Designing a minibinder against a DNA ligase BRCT domain

The target is the BRCT domain of DNA ligase from Borreliella afzelii. Its site combines loops rich in glycine and small polar residues with parts of helices and strands, and includes an arginine and several lysines.

Target sequence: DENKLLVGKKFCITGSFNGYSRPIVIDKLENKGAIFKTCVTKGLDFLVVGEKAGTKLKKALNLNVKIMSFEDIKSYLD

Starting binder, 69 residues: SRRMKRMMRRILKRMIQRLYENDNFAQQLYQQGSEEEQEIIQEIIQELAQIEDDLEDMLGELEEELEQQ

Predicted starting complex, target first:
């Protein structure tokens, strides 16, 4: 089940997502068992990057946090 | 000061939460709007996302500073 792949995974988001508000993206991932974090921290599992991403992207790269695009997460939302 | 940073952290968390609630309201307005209204509301939603990113970045920097002091 696709929901099991995200269970317990901690994520953050940056930027905007055409057609979706940020809370809706968060809600969809939380419904799959993921845990939303407002900030990039050392224990973060992945960062979802939308358009016009902020400085969270640089922090994620410095901490070796996995980067996922909106297109990447669509497979978990479908 | 450290006390000021803790106060800022609390304020930022409250502001971010309120912005998320406003985003949900904006999405409802989007669903109810005409095509012209939807274009405008989408632009507003994108601007709210930028503000949220900025505040979330400030919170992250502040939390790092509090951990190192």
């Amino acid at each position: 089940d696709e929901n099991k792949l995200l269970v317990g995974k901690k994520f953050c988001i940056t930027g905007s997502f055409n057609g979706y508000s940020r809370p809706i993206v968060i809600d969809k991932l939380e419904n799959k068992g993921a845990i939303f974090k407002t900030c990039v921290t050392k224990g973060l599992d992945f960062l979802v990057v939308g358009e016009k991403a902020g400085t969270k992207l640089k922090k994620a790269l410095n901490l070796n946090v996995k980067i996922m695009s909106f297109e990447d997460i669509k497979s978990y939302l479908d | 000061s450290r006390r000021m940073k803790r106060m800022m952290r609390r304020i930022l968390k409250r502001m971010i939460q309120r912005l998320y609630e406003n985003d949900n309201f904006a999405q409802q307005l989007y669903q109810q709007g005409s095509e012209e209204e939807q274009e405008i509301i989408q632009e507003i939603i994108q601007e709210l996302a930028q503000i949220e990113d900025d505040l979330e970045d400030m919170l992250g920097e502040l939390e790092e500073e509090l951990e190192q002091q």

At the start, the binder's first helix rests Tyr20 and Asp23 against target Pro23, while its second helix presents acidic side chains to target Arg22, Lys56 and Lys59. All structures and binding outcomes here are computed predictions, not measurements. Each variant is made from the best design so far, the incumbent, and compared with it. Mutations always refer to the binder.

1. What does a larger side chain do in Ala49Leu, on the second helix? Prediction: binding is essentially unchanged. Alanine lies against target Ser16, and leucine reaches target Arg22 as well. Nearby, binder Gln46 gains a hydrogen bond to target Ser16, but binder Asp53 loses contacts with target Thr14 and Gly15. The gains and losses may cancel, and alanine stays.

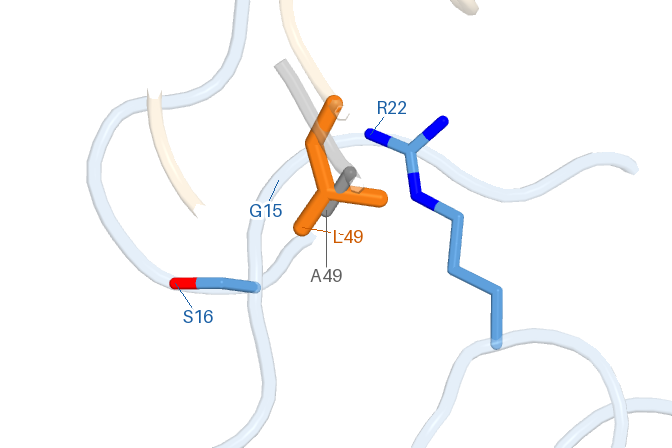
Ala49Leu, with the old side chain in gray, the new one in orange, and target Gly15, Ser16 and Arg22 in blue. The close-ups each come from a single predicted structure, whose polar contacts are dashed; a bond that most other predictions lack is treated as absent in the text.

2. How does Glu56Val fare, farther along that helix? Prediction: it ranks worse. Glutamate forms salt bridges with target Arg22 and Lys56, which a short, neutral valine cannot supply. The variant cannot be placed reliably on the target, so lost charge pairing is only a likely explanation.

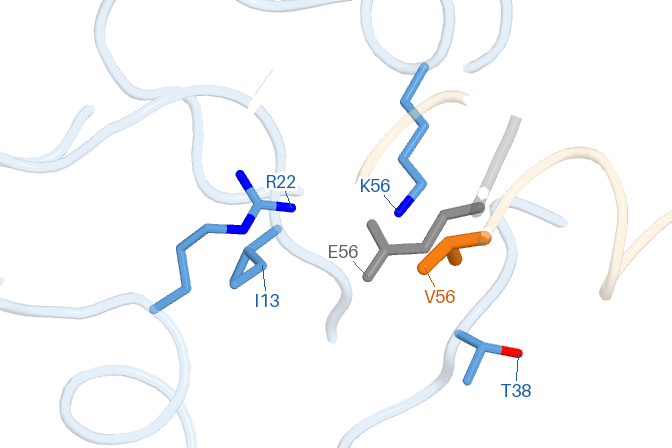
Glu56Val beside target Ile13, Arg22, Thr38 and Lys56.

3. What follows from Asp53Pro, also in the second helix? Prediction: the modelled interaction gets much weaker. Aspartate hydrogen-bonds to target Thr14 and the Gly15 backbone, and pairs with target Arg22 and Lys56. Proline lacks that chemistry and tends to disrupt helices. Either effect could matter, but there is no dependable model of this complex.

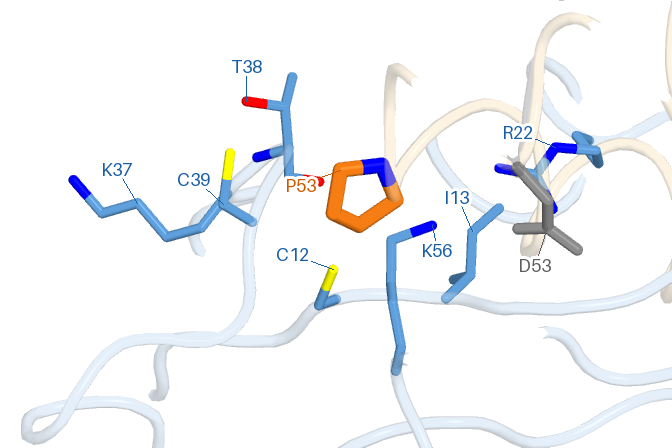
Asp53Pro overlaid on the earlier design's pose, near target Ile13, Arg22, Thr38 and Lys56.

4. What about its neighbor, with Asp54Ile? Prediction: this variant ranks far better and becomes the incumbent. Neither side chain keeps a lasting contact with the target. Elsewhere, binder Tyr20 now meets target Arg22 and binder Gln27 meets target Gly19 and Tyr20, while binder Asp53 loses its bond to target Gly15. Replacing aspartate in this acidic stretch may stabilize the helix or adjust how the helices sit together, though direct contacts do not explain the gain.

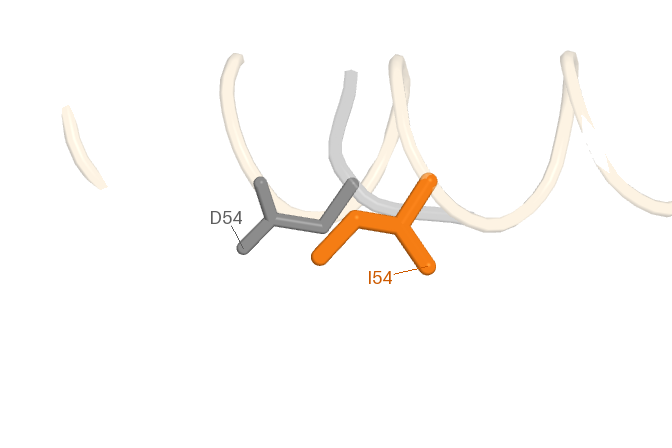
Asp54Ile, with no target residue near enough to be drawn.

5. How does the second helix respond to Glu47Leu? Prediction: the ranking is about the same, so the incumbent stays. Neither glutamate nor leucine engages the target steadily. Trading an acid for a hydrophobic residue outside the contact surface therefore brings no automatic benefit.

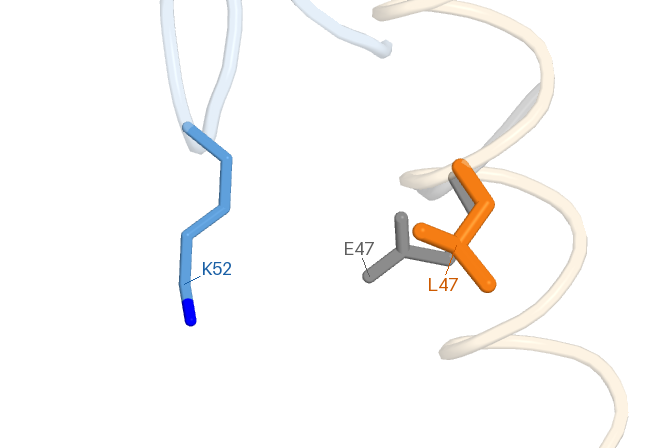
Glu47Leu with target Lys52.

6. What happens when both helices change, in Tyr20Val + Asp23Glu + Glu56Thr? Prediction: the calculation strongly disfavors it. Binder Tyr20 covers target Arg22, Pro23 and Ile26, whereas valine only grazes Pro23. Glutamate at 23 still meets target Pro23 but lacks aspartate's contact with Ser21 and bond to the Arg22 backbone. Threonine at 56 replaces salt bridges with a hydrogen bond to target Lys56. New contacts by binder Asn24 and Gln27 apparently fail to compensate, and no single mutation can be blamed.

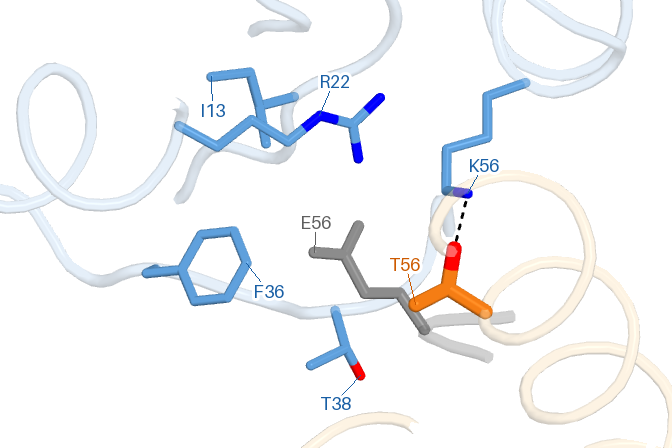
Glu56Thr among target Ile13, Arg22, Phe36, Thr38 and Lys56.

7. Where does Tyr20Glu + Gln46Ile + Asp53Val land? Prediction: it ranks far worse. In the incumbent, binder Gln46, on the second helix, hydrogen-bonds to target Glu51 and leans on Lys52. Isoleucine cannot make that bond, and the other mutations remove the ring beside target Pro23 and an acid paired with target Arg22 and Lys56. Any of these could contribute, and the variant's placement is uncertain.

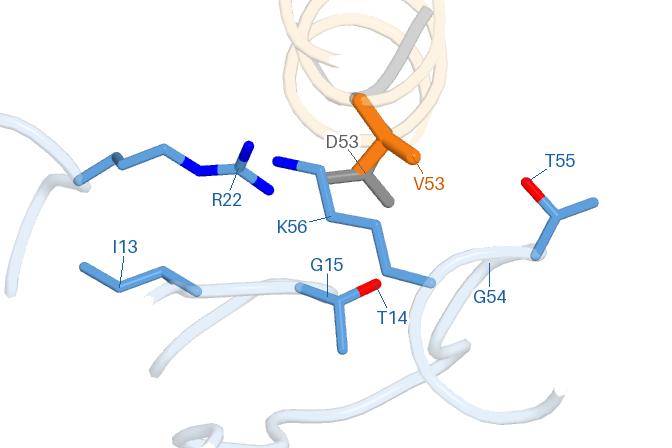
Asp53Val superimposed on the earlier design's pose, near target Thr14, Gly15, Arg22 and Lys56.

8. What if the charge stays and the side chain shortens, as in Glu56Asp? Prediction: binding is greatly reduced. Aspartate still pairs with target Arg22 and Lys56 and still touches Thr38. Elsewhere some contacts appear, while binder Tyr20 loses its packing with target Arg22, as does binder Asp57 with target Lys56. The shorter reach may force the binder to shift, but the contacts do not readily explain so large a drop.

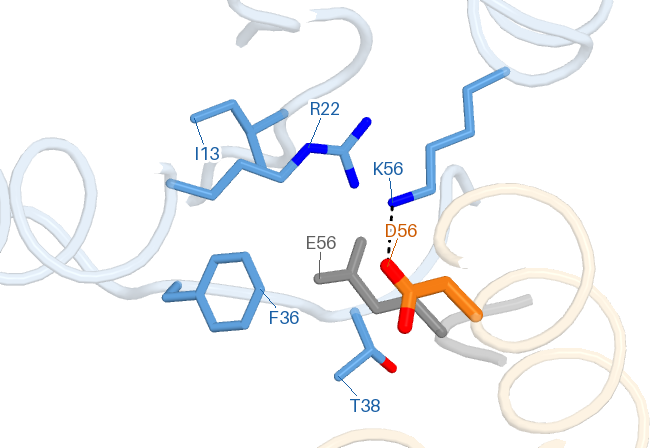
Glu56Asp with target Ile13, Arg22, Phe36, Thr38 and Lys56.

9. What does a charge reversal in the second helix, Glu52Lys, bring? Prediction: the variant underperforms by a wide margin in silico. Binder Glu52 lies along target Arg22 and forms a salt bridge with it. Lysine would put like charges together, so repulsion is plausible, although no trustworthy pose emerges to show it.

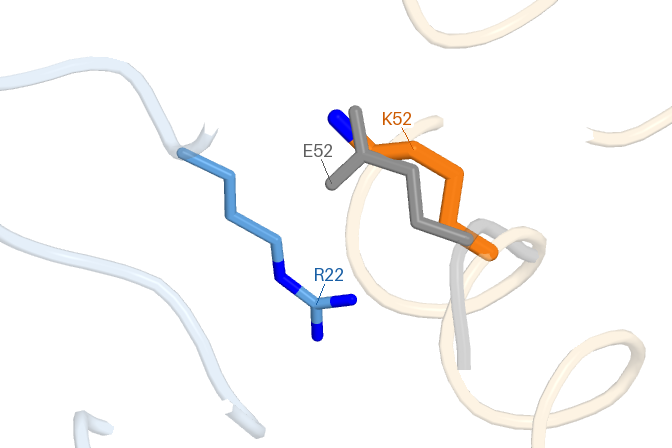
Glu52Lys next to target Arg22.

10. How does Glu52Met + Glu56Leu + Glu63Lys compare, all on the second helix? Prediction: it ranks far below the incumbent. Methionine still rests on target Arg22 and leucine on target Thr38, but the salt bridges at both positions vanish, and binder Asp53 loses its own with target Lys56. Position 63 only brushes target Thr38 before and after. Packing seems a poor substitute for charge pairing here, though the mutations are not tested separately.

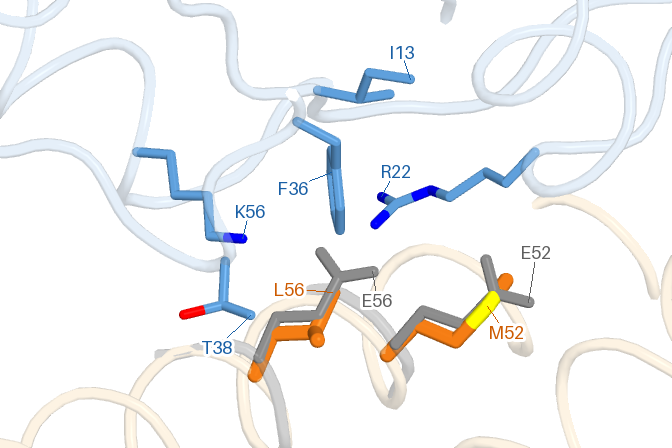
Glu56Leu and Glu52Met facing target Ile13, Arg22, Phe36, Thr38 and Lys56.

11. And Glu52Gln + Leu59Phe + Glu61Arg, along the same helix? Prediction: the modelled interaction becomes far weaker. Glutamine keeps glutamate's shape and its contact with target Arg22, but not the salt bridge. Position 59 remains at the fringe of target Thr38, and position 61 loses a faint contact with target Lys59. A need for an acid at 52 would fit variants 9 and 10 too, but the other mutations may share responsibility.

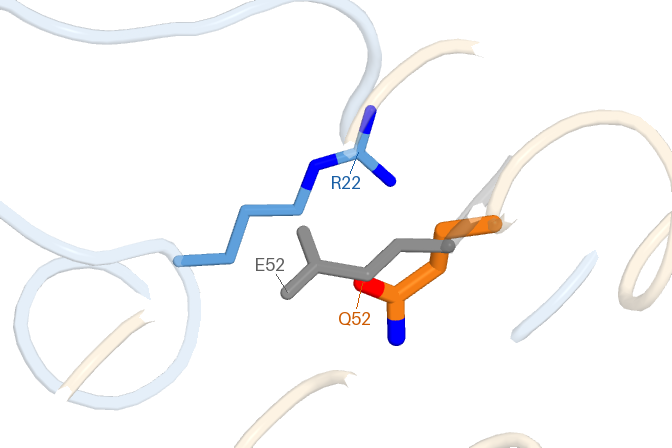
Glu52Gln alongside target Arg22.

12. What comes of Asp57Glu + Leu59Asn, late in the second helix? Prediction: the calculation disfavors the pair. Binder Asp57 rests against target Lys56, while the longer glutamate touches target Cys39 and pairs with Lys59. Asparagine adds a hydrogen bond to target Thr38. In the first helix, however, binder Tyr20 and Asp23 lose contacts with target Arg22, as does binder Gln27 with target Gly19. The local gains may come at the other helix's expense.

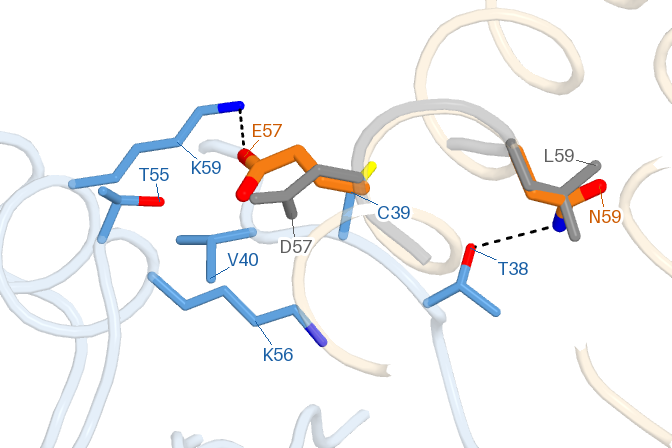
Asp57Glu and Leu59Asn near target Thr38, Cys39, Lys56 and Lys59.

13. How does Asp23Phe + Glu47Lys + Ala49Gly turn out? Prediction: binding is sharply reduced. Phenylalanine puts a bulky ring where aspartate bonds to the backbone of target Arg22. Glycine removes the methyl group nestled against target Gly15 and Ser16 and may loosen the helix. Position 47 has no persistent contact to lose. With no reliable structure for the variant, these remain candidate causes.

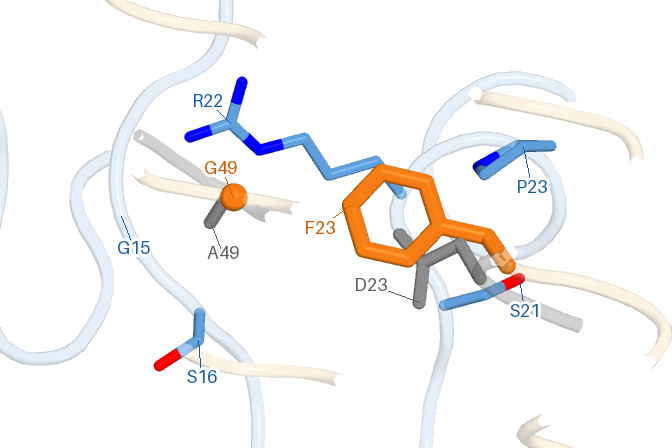
Asp23Phe and Ala49Gly with target Gly15, Ser16, Ser21, Arg22 and Pro23.

14. What is the effect of Gln31Arg + Gln46His, one mutation in each helix? Prediction: the variant outperforms the incumbent in silico and replaces it. Arginine just reaches target Gly19, where glutamine has no regular contact. Histidine preserves the hydrogen bond to target Glu51 and the packing against Lys52, and binder Gln42 gains a bond to target Asn18. A closer fit to these loops may be the reason, but neither mutation can be credited alone.

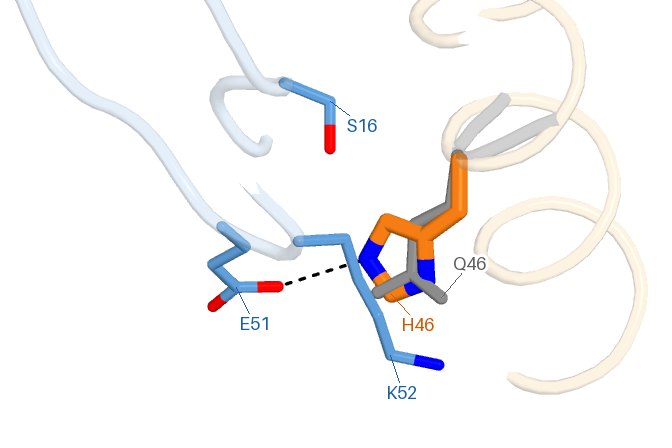
Gln46His beside target Ser16, Glu51 and Lys52.

15. Which way does Gln42Lys + Leu55Ala + Asp57Thr, in the second helix, move the design? Prediction: the modelled interaction gets stronger, and all three are carried forward. Lysine gives up glutamine's hydrogen bonds to target Asn18 and Glu51, and position 55 still has no stable target contact. Threonine trades packing against target Lys56 for glancing contacts with Thr38, Cys39 and Lys56. Meanwhile binder Tyr30 and Arg31 settle against target Gly19. The benefit may thus be indirect, since the mutated residues' own contacts do not account for it.

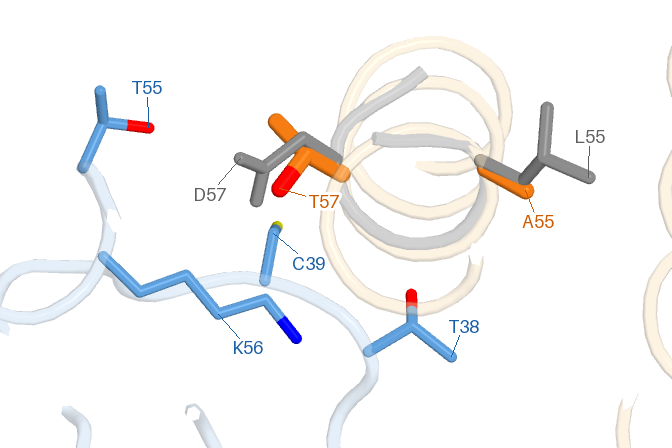
Asp57Thr and Leu55Ala with target Thr38, Cys39, Thr55 and Lys56.

16. What does a smaller polar residue do in His46Ser? Prediction: it ranks worse, and histidine stays. Histidine bonds to target Glu51 and lies against Lys52, whereas serine only skims target Ser16 and Lys52. Binder Glu43 gains a salt bridge with target Lys52 and binder Lys42 meets target Asn18, apparently without making up the loss. Serine is probably too short to do what glutamine and histidine both do.

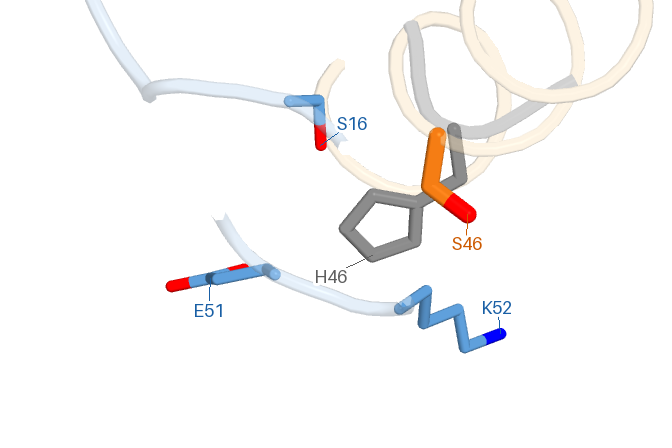
His46Ser near target Ser16, Glu51 and Lys52.

The best design is variant 15, which carries Gln31Arg + Gln42Lys + Gln46His + Asp54Ile + Leu55Ala + Asp57Thr. It ranks far better than the start, and its interface is predicted with confidence.

Final sequence: SRRMKRMMRRILKRMIQRLYENDNFAQQLYRQGSEEEQEIIKEIIHELAQIEDIAETMLGELEEELEQQ

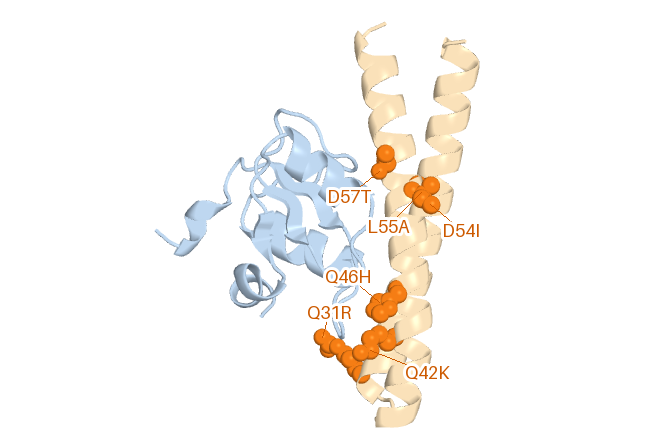
The final complex, with the target in pale blue, the binder in pale orange, and side chains that differ from the start as orange spheres.

What, then, does this target want? The predictions favor an acidic cluster of binder Glu52, Asp53 and Glu56 around target Arg22, with the latter two also reaching target Lys56. Length matters as well as charge at 56, where glutamate is preferred to aspartate. On the same helix, the favored design has histidine at 46, long and polar enough to engage target Glu51 and Lys52, and alanine at 49 against target Gly15 and Ser16, although leucine is tolerated there in the starting design.

On the first helix, it keeps aromatic Tyr20 and short, polar Asp23 by target Pro23, while binder Asn24, Gln27, Tyr30 and Arg31 line the target loop from Phe17 to Ser21 with hydrogen bonds and packing. The calculation also strongly favors isoleucine over aspartate at 54, despite its lack of steady target contact. It disfavors variants that neutralize or reverse charges in the acidic cluster, put proline at 53, or shrink 46 to serine. Replacing binder Tyr20 or Asp23, or putting glycine at 49, also looks risky, though that evidence comes only from combined mutations.